Target, the sulfur reduction protein DsrE from Bacteroidota (possibly one domain of it): MKNLIVLVMALFVASSSSAQEQPIKVVFDVTSANADVHRSAARHLRLMSESYPDSEFEMVIYSSAYSMVDNNSSAAGETLRDIIQNENVSIVVCENTLKRNKKGKDDLIPGVTTVPDGIYEIVAKQQLGWGYIKEGK

Starting nanobody (VHH): EVQLVESGGGLVQPGRSLTLSCAASGFTIKNEWMGWYRQAPGKQRELVAAILASYTRYADSVKGRFTISRDNAKNSIYLQMNSLRPEDTALYYCARKIYEEGRKSFVWGQGTQVTVSS

Predicted complex (target, then binder):
């Protein structure tokens, strides 16, 4: 009885697994009022989230960066509206930043959510093992 | 209780059309991220189409053939699937993406089967 061919085929099937990139989690920190920073941050978020669909990306807007997510005046609005529809993207603004700018949730680009405190959110994400990227000059 | 209920699946021949429906209850779908996913046998679940406010997004494999839409009055989303192909055969799920307390999560429907076969 000759079963050698079956054993060889089973071994080759087991070796067909390929190496895969490990999923990452990244939190982006945006504090600048500079429109060029907003454009480059949005471009980075798009490139990373589209290149790594199994990874997770969150962008935290706080301090002087409110205008990045304003529905009427955002310099990055076209890009943000497109990429916020990606399942692996979250864009969040600090509630204290909203209050300081006399804005509410209805003033935000649709899909942008809030966190109570931007600094706390960034630290909490790093404690959960997220990588950290500061967007700025 | 938050629920998503899909309907409209079935057996169809290649080249034909189907409309899937997803009725939401326990929340208002206005301004919510809503999507259609599919899972073929032996494959991972993949996003087919998403809608958020007036903006839509499609997987490359379905662009020009499938259309997602929203009816806020019926609290429902739809997937119009035209020019169906055998590779569109899958279990189709309605989904809601939520972000709360620094955490992303999904609410899923039970799914509706679409089978495209001669």
């Amino acid at each position: 009885m000759k079963n050698l061919i079956v054993l060889v085929m089973a071994l080759f099937v087991a070796s067909s697994s390929s190496a895969q990139e490990q999923p990452i989690k990244v939190v982006f920190d945006v504090t600048s009022a500079n429109a060029d920073v907003h454009r480059s941050a949005a471009r980075h978020l798009r490139l990373m989230s589209e290149s790594y669909p199994d990874s997770e990306f969150e962008m935290v807007i706080y301090s002087s960066a409110y205008s990045m997510v304003d529905n009427n005046s955002s310099a990055a609005g076209e890009t943000l509206r497109d990429i916020i529809q990606n399942e692996n993207v979250s864009i969040v603004v600090c509630e204290n930043t909203l209050k300081r700018n006399k804005k509410g949730k209805d003033d935000l680009i649709p899909g942008v959510t809030t966190v109570p405190d931007g600094i706390y959110e960034i630290v909490a994400k790093q404690q959960l093992g997220w990588g950290y990227i500061k967007e700025g000059k | 209780e938050v629920q998503l209920v899909e309907s409209g699946g079935g057996l169809v021949q290649p080249g034909r059309s189907l409309t899937l429906s997803c009725a939401a209850s326990g929340f208002t779908i206005k301004n919510e991220w809503m999507g259609w996913y599919r899972q073929a046998p032996g494959k991972q679940r993949e996003l087919v189409a998403a809608i958020l406010a007036s903006y839509t997004r499609y997987a490359d494999s379905v662009k020009g053939r499938f259309t997602i839409s929203r009816d806020n009055a019926k609290n429902s989303i739809y997937l119009q699937m035209n020019s169906l192909r055998p590779e569109d055969t899958a279990l189709y799920y309605c989904a809601r993406k939520i972000y709360e307390e620094g955490r992303k999560s999904f609410v899923w429907g039970q799914g509706t089967q679409v089978t495209v076969s001669s």

The site centers on a target helix and loop running from Arg81 to Glu87, alongside the Pro110–Gly111 loop and neighboring strands. The binder's CDR2 meets the helix and both loops, its Trp33 and Tyr37 lie against target Glu87, and its CDR3 reaches across the strands. Numbering is sequential along each chain and follows no antibody scheme.

All structures and outcomes here are computed predictions, and none comes from an assay. Each mutant is made from the best design so far, the incumbent, and compared with it.

The A53W mutant looks like a step backward in predicted binding. Ala53 in the binder's CDR2 rests against target Pro110, and with tryptophan there the complex cannot be modelled with confidence. The likely reading is that a spot suited to a methyl group has no room for an indole ring.

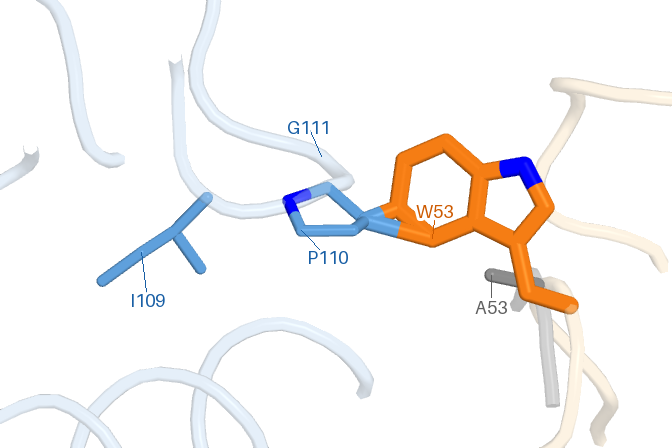
A53W beside target Ile109, Pro110 and Gly111, with the old side chain in gray, the new one in orange and target residues in blue. Throughout, dashed lines are the polar contacts of just the one model drawn; the discussion ignores those that don't recur across predictions.

After K97F, the binder is expected to lose affinity relative to the incumbent. Its CDR3 Lys97 hydrogen bonds to the backbone of target Asn86 and Val89 and leans on Glu87, whereas the mutant has no reliable placement. Phenylalanine cannot donate hydrogen bonds to backbone carbonyls, which probably accounts for the loss.

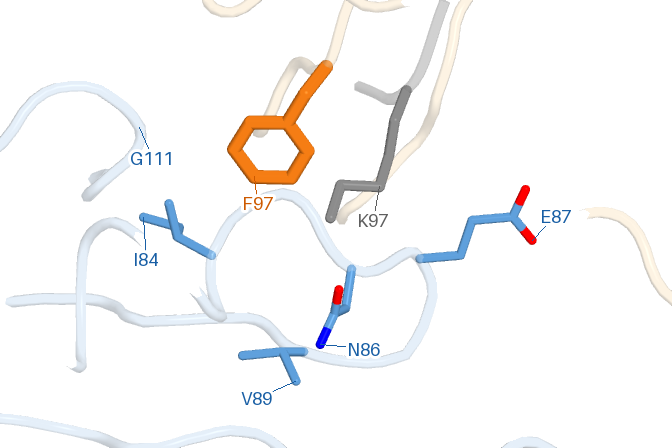
K97F with target Asn86, Glu87 and Val89.

Variant F106A is modelled as a compromised binder. Phe106 in CDR3 only grazes target Glu87, yet the alanine version yields no dependable complex. So light a contact does not explain the result, though the ring may help hold CDR3 in shape.

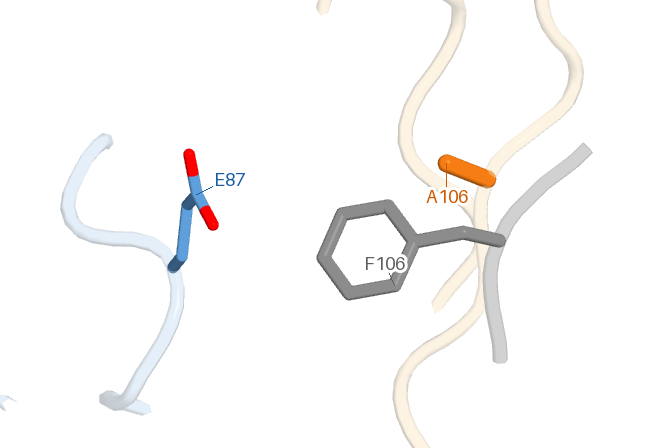
F106A next to target Glu87.

The L52Q mutant comes out as a predicted setback. Leu52 in CDR2 sits against target Pro110 and Gly111, and glutamine leaves the binding mode uncertain. A polar amide is presumably a poor partner for the nonpolar proline ring.

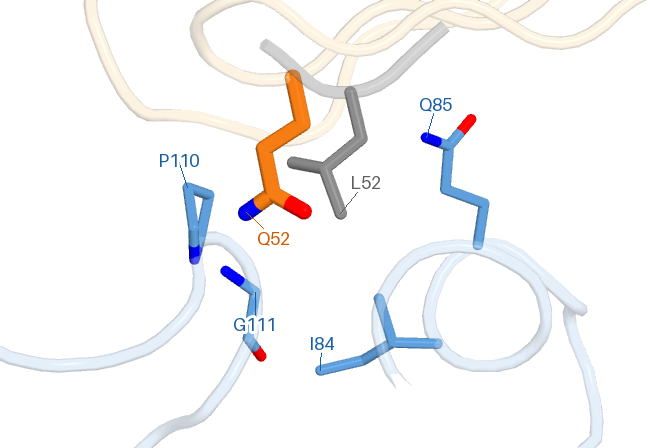
L52Q among target Ile84, Gln85, Pro110 and Gly111.

After Y55R, the binder is predicted to gain affinity over the incumbent. Tyr55 in CDR2 hydrogen bonds to target Arg81 and lies along both Arg81 and Gln85. Arginine keeps that packing and trades the hydrogen bond for a salt bridge with target Glu78. Reaching an acid on the helix seems to outweigh the cost of a positive charge near Arg81. Y55R is carried forward.

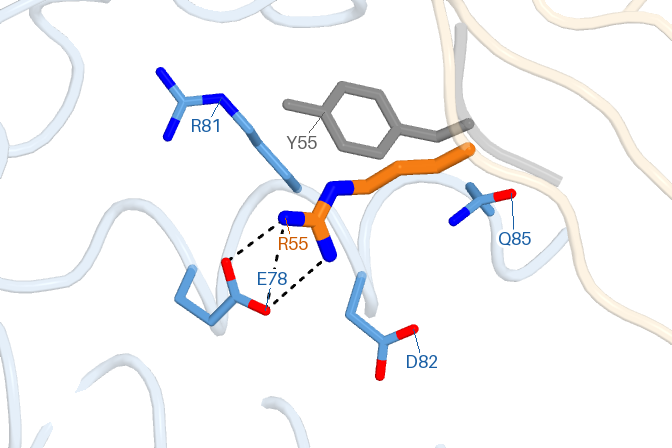
Y55R with target Glu78, Arg81, Asp82 and Gln85.

Variant R55W is computed to be a severely compromised binder. It removes the charge that pairs binder Arg55 with target Glu78, and no trustworthy complex emerges. The missing salt bridge is a plausible cause, perhaps compounded by the bulk of a rigid ring.

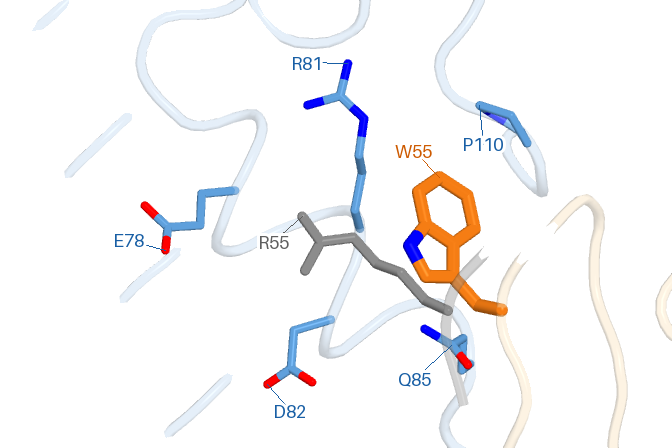
R55W with target Glu78, Arg81, Asp82, Gln85 and Pro110.

The L52V mutant looks like an improvement in predicted binding. In the incumbent, Leu52 touches target Ile84, Pro110 and Gly111, while valine touches Ile84, Gln85 and Pro110. Elsewhere, binder Asn31 gains a backbone-to-backbone hydrogen bond with target Gly111 and binder Arg55 adds a salt bridge to target Asp82, although the backbone of binder Thr56 loses its bond to target Gln85. A shorter hydrophobic side chain may let the neighboring loops settle closer. L52V joins Y55R in the incumbent.

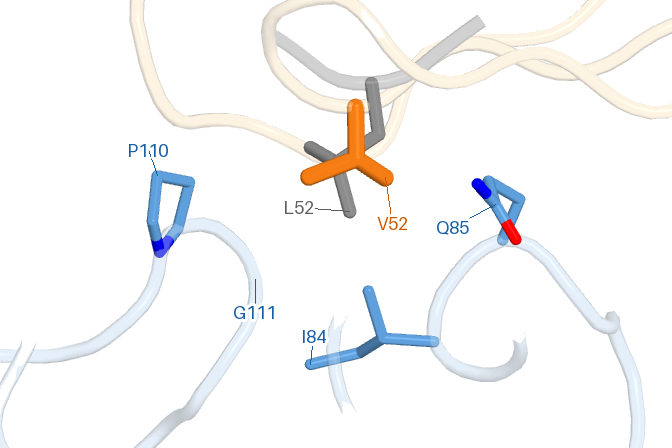
L52V among target Ile84, Gln85, Pro110 and Gly111.

After F106T, modelled affinity falls below the incumbent's. Binder Phe106 now packs against target Glu87, and threonine makes no lasting target contact. Binder Trp33 also loses its packing on that glutamate, and binder Lys97 its bond to the target Val89 backbone. New contacts appear from binder Leu47 to target Glu87 and from the backbone of binder Thr56 and Arg57 to target Gln85, apparently without compensating. As with alanine, the ring may be needed to organize its neighbors.

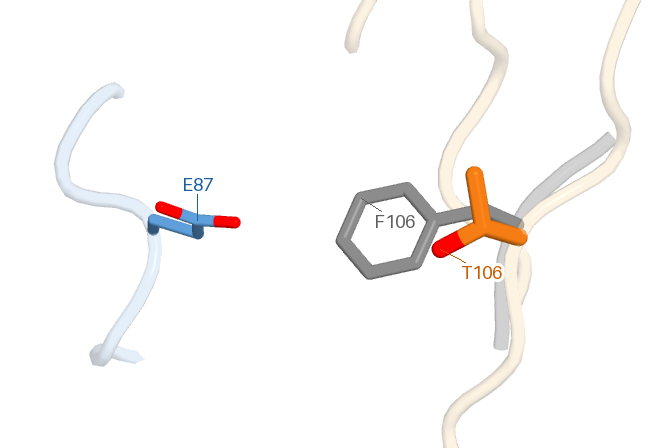
F106T next to target Glu87.

Variant R55W, this time on the Val52 background, is predicted to be a weaker binder. Tryptophan still lies against target Arg81 and Gln85 but gives up the salt bridges to Glu78 and Asp82. Binder Val52 loses contact with target Ile84, while the backbone of binder Thr56 and Arg57 gains bonds to target Gln85. The ring can be accommodated here, which points to lost charge pairing as the main cost.

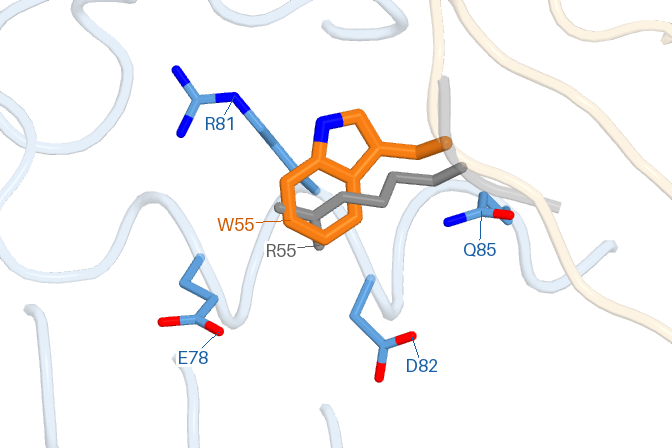
R55W with target Glu78, Arg81, Asp82 and Gln85.

The R57Q mutant looks like a step down in computed affinity. Arg57 in CDR2 lies across target Gln85 and Asn86. Glutamine keeps the Asn86 contact and hydrogen bonds to the backbone of target Glu87, but no longer covers Gln85. Arginine's reach, or its charge near an acidic surface, may be worth more than the new bond.

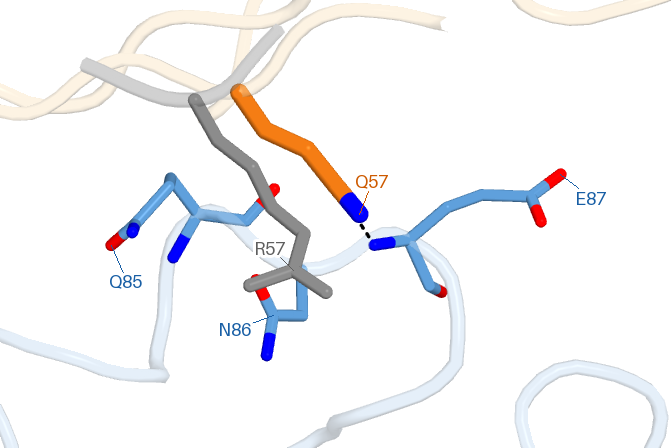
R57Q alongside target Gln85, Asn86 and Glu87.

After K104L, the binder is expected to roughly match the incumbent in affinity. Lys104 in CDR3 forms a salt bridge with target Glu56 and a hydrogen bond to the Glu87 backbone, and leucine instead packs against target Glu56 and Asn88. The backbone of binder Thr56 and Arg57 gains bonds to target Gln85, as Arg57 comes off target Asn86. These exchanges seem to cancel, and Lys104 stays.

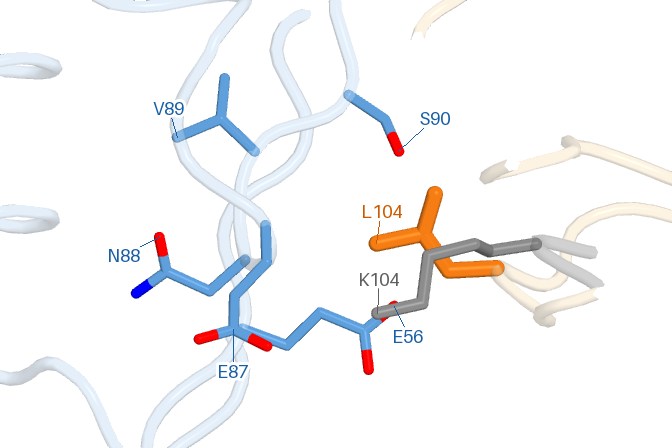
K104L with target Glu56, Glu87 and Asn88.

Variant R103E is modelled as an improved binder. Neither arginine nor glutamate at this CDR3 position holds a steady contact with the target, so the contacts offer no explanation. The charge reversal might ease repulsion within a loop that also carries binder Lys97 and Lys104, but that is conjecture. R103E is kept along with L52V and Y55R.

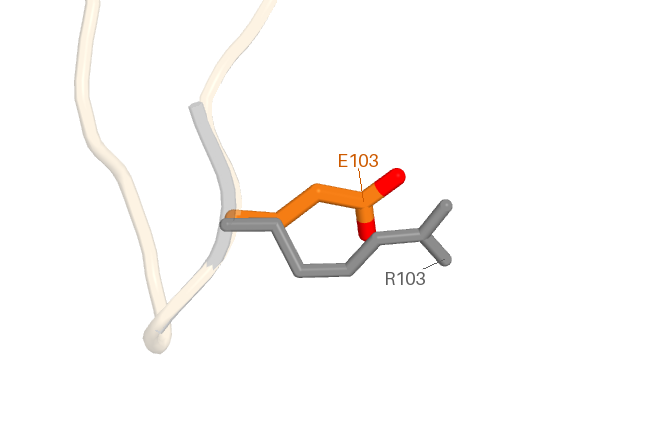
R103E, with no target residue near enough to be drawn.

The V52Q mutant looks like a large step backward in predicted binding. Binder Val52 nestles among target Ile84, Gln85 and Pro110, and with glutamine no convincing bound arrangement is found. Glutamine has now fared poorly against both leucine and valine, which suggests that this patch prefers a compact nonpolar group.

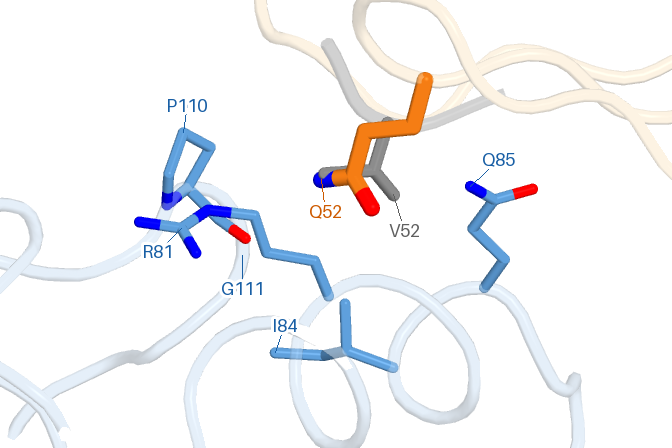
V52Q among target Arg81, Ile84, Gln85, Pro110 and Gly111.

After A53L, predicted affinity drops far below the incumbent's. Binder Ala53 still rests on target Pro110, whereas the leucine version cannot be placed reliably. Leucine is nonpolar like alanine, so size is the likelier problem, as it is for tryptophan.

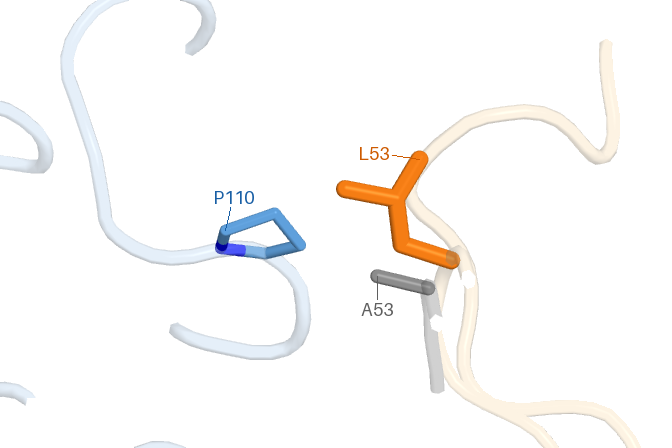
A53L facing target Pro110.

Variant Y99I is computed to be a much poorer binder. Tyr99 in CDR3 spreads over target Glu58, Ser90, Val92, Thr113 and Val115 and hydrogen bonds to Glu58, Glu121 and Lys125. Isoleucine retains only the Ser90 contact, though the backbone of binder Thr56 regains its bond to target Gln85. The ring probably supplies coverage of the strands and the hydroxyl a link to the charged residues, but this substitution removes both at once and cannot separate them.

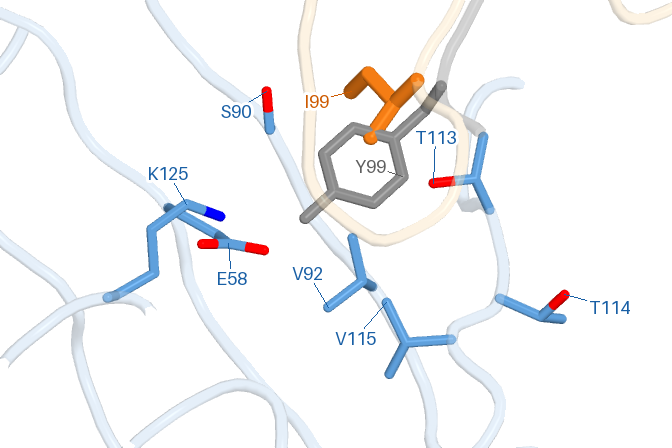
Y99I with target Glu58, Ser90, Val92, Thr113, Val115 and Lys125.

The T56Q mutant looks like a wash in predicted binding. Threonine and glutamine at this CDR2 position both just brush target Gln85, and binder Tyr37 loses its packing on target Glu87 at no evident cost. The side chain appears to contribute little, and Thr56 stays.

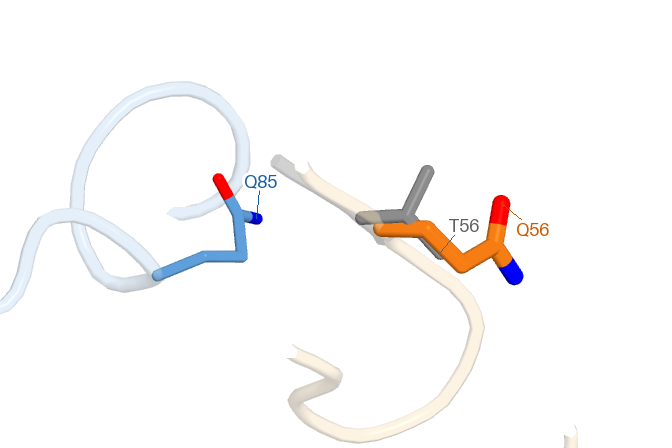
T56Q next to target Gln85.

The best design of the series carries L52V, Y55R and R103E. It is predicted to bind far better than the starting nanobody, and its interface is modelled with confidence.

Final sequence: EVQLVESGGGLVQPGRSLTLSCAASGFTIKNEWMGWYRQAPGKQRELVAAIVASRTRYADSVKGRFTISRDNAKNSIYLQMNSLRPEDTALYYCARKIYEEGEKSFVWGQGTQVTVSS

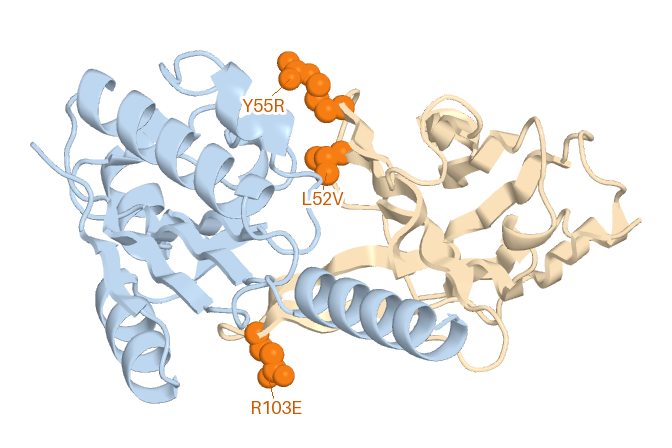
The whole final complex, with the target in pale blue, the binder in pale orange and the side chains changed by L52V, Y55R and R103E as orange spheres.

Against this target, the predictions favor a binder anchored by both CDR2 and CDR3. In CDR3, they favor tyrosine at 99 to cover the strands and bond to target Glu58, Glu121 and Lys125, and lysine at 97 to engage the backbone around target Glu87. Phenylalanine at 106 and glutamate at 103 are also preferred, despite little or no direct contact. In CDR2, they favor a compact hydrophobic valine at 52 and a small alanine at 53 against target Pro110, arginine at 55 to pair with target Glu78 and Asp82, and arginine at 57 across target Gln85 and Asn86. Binder Trp33 and Tyr37 also contact target Glu87, though neither is varied here.

Glutamine at binder position 56 and leucine at 104 are tolerated with no predicted gain. The predictions argue against bulk at 53, a polar amide at 52, an aromatic ring in place of the positive charge at 55 or 97, shortening Arg57 to glutamine, and removing the ring at 99 or 106.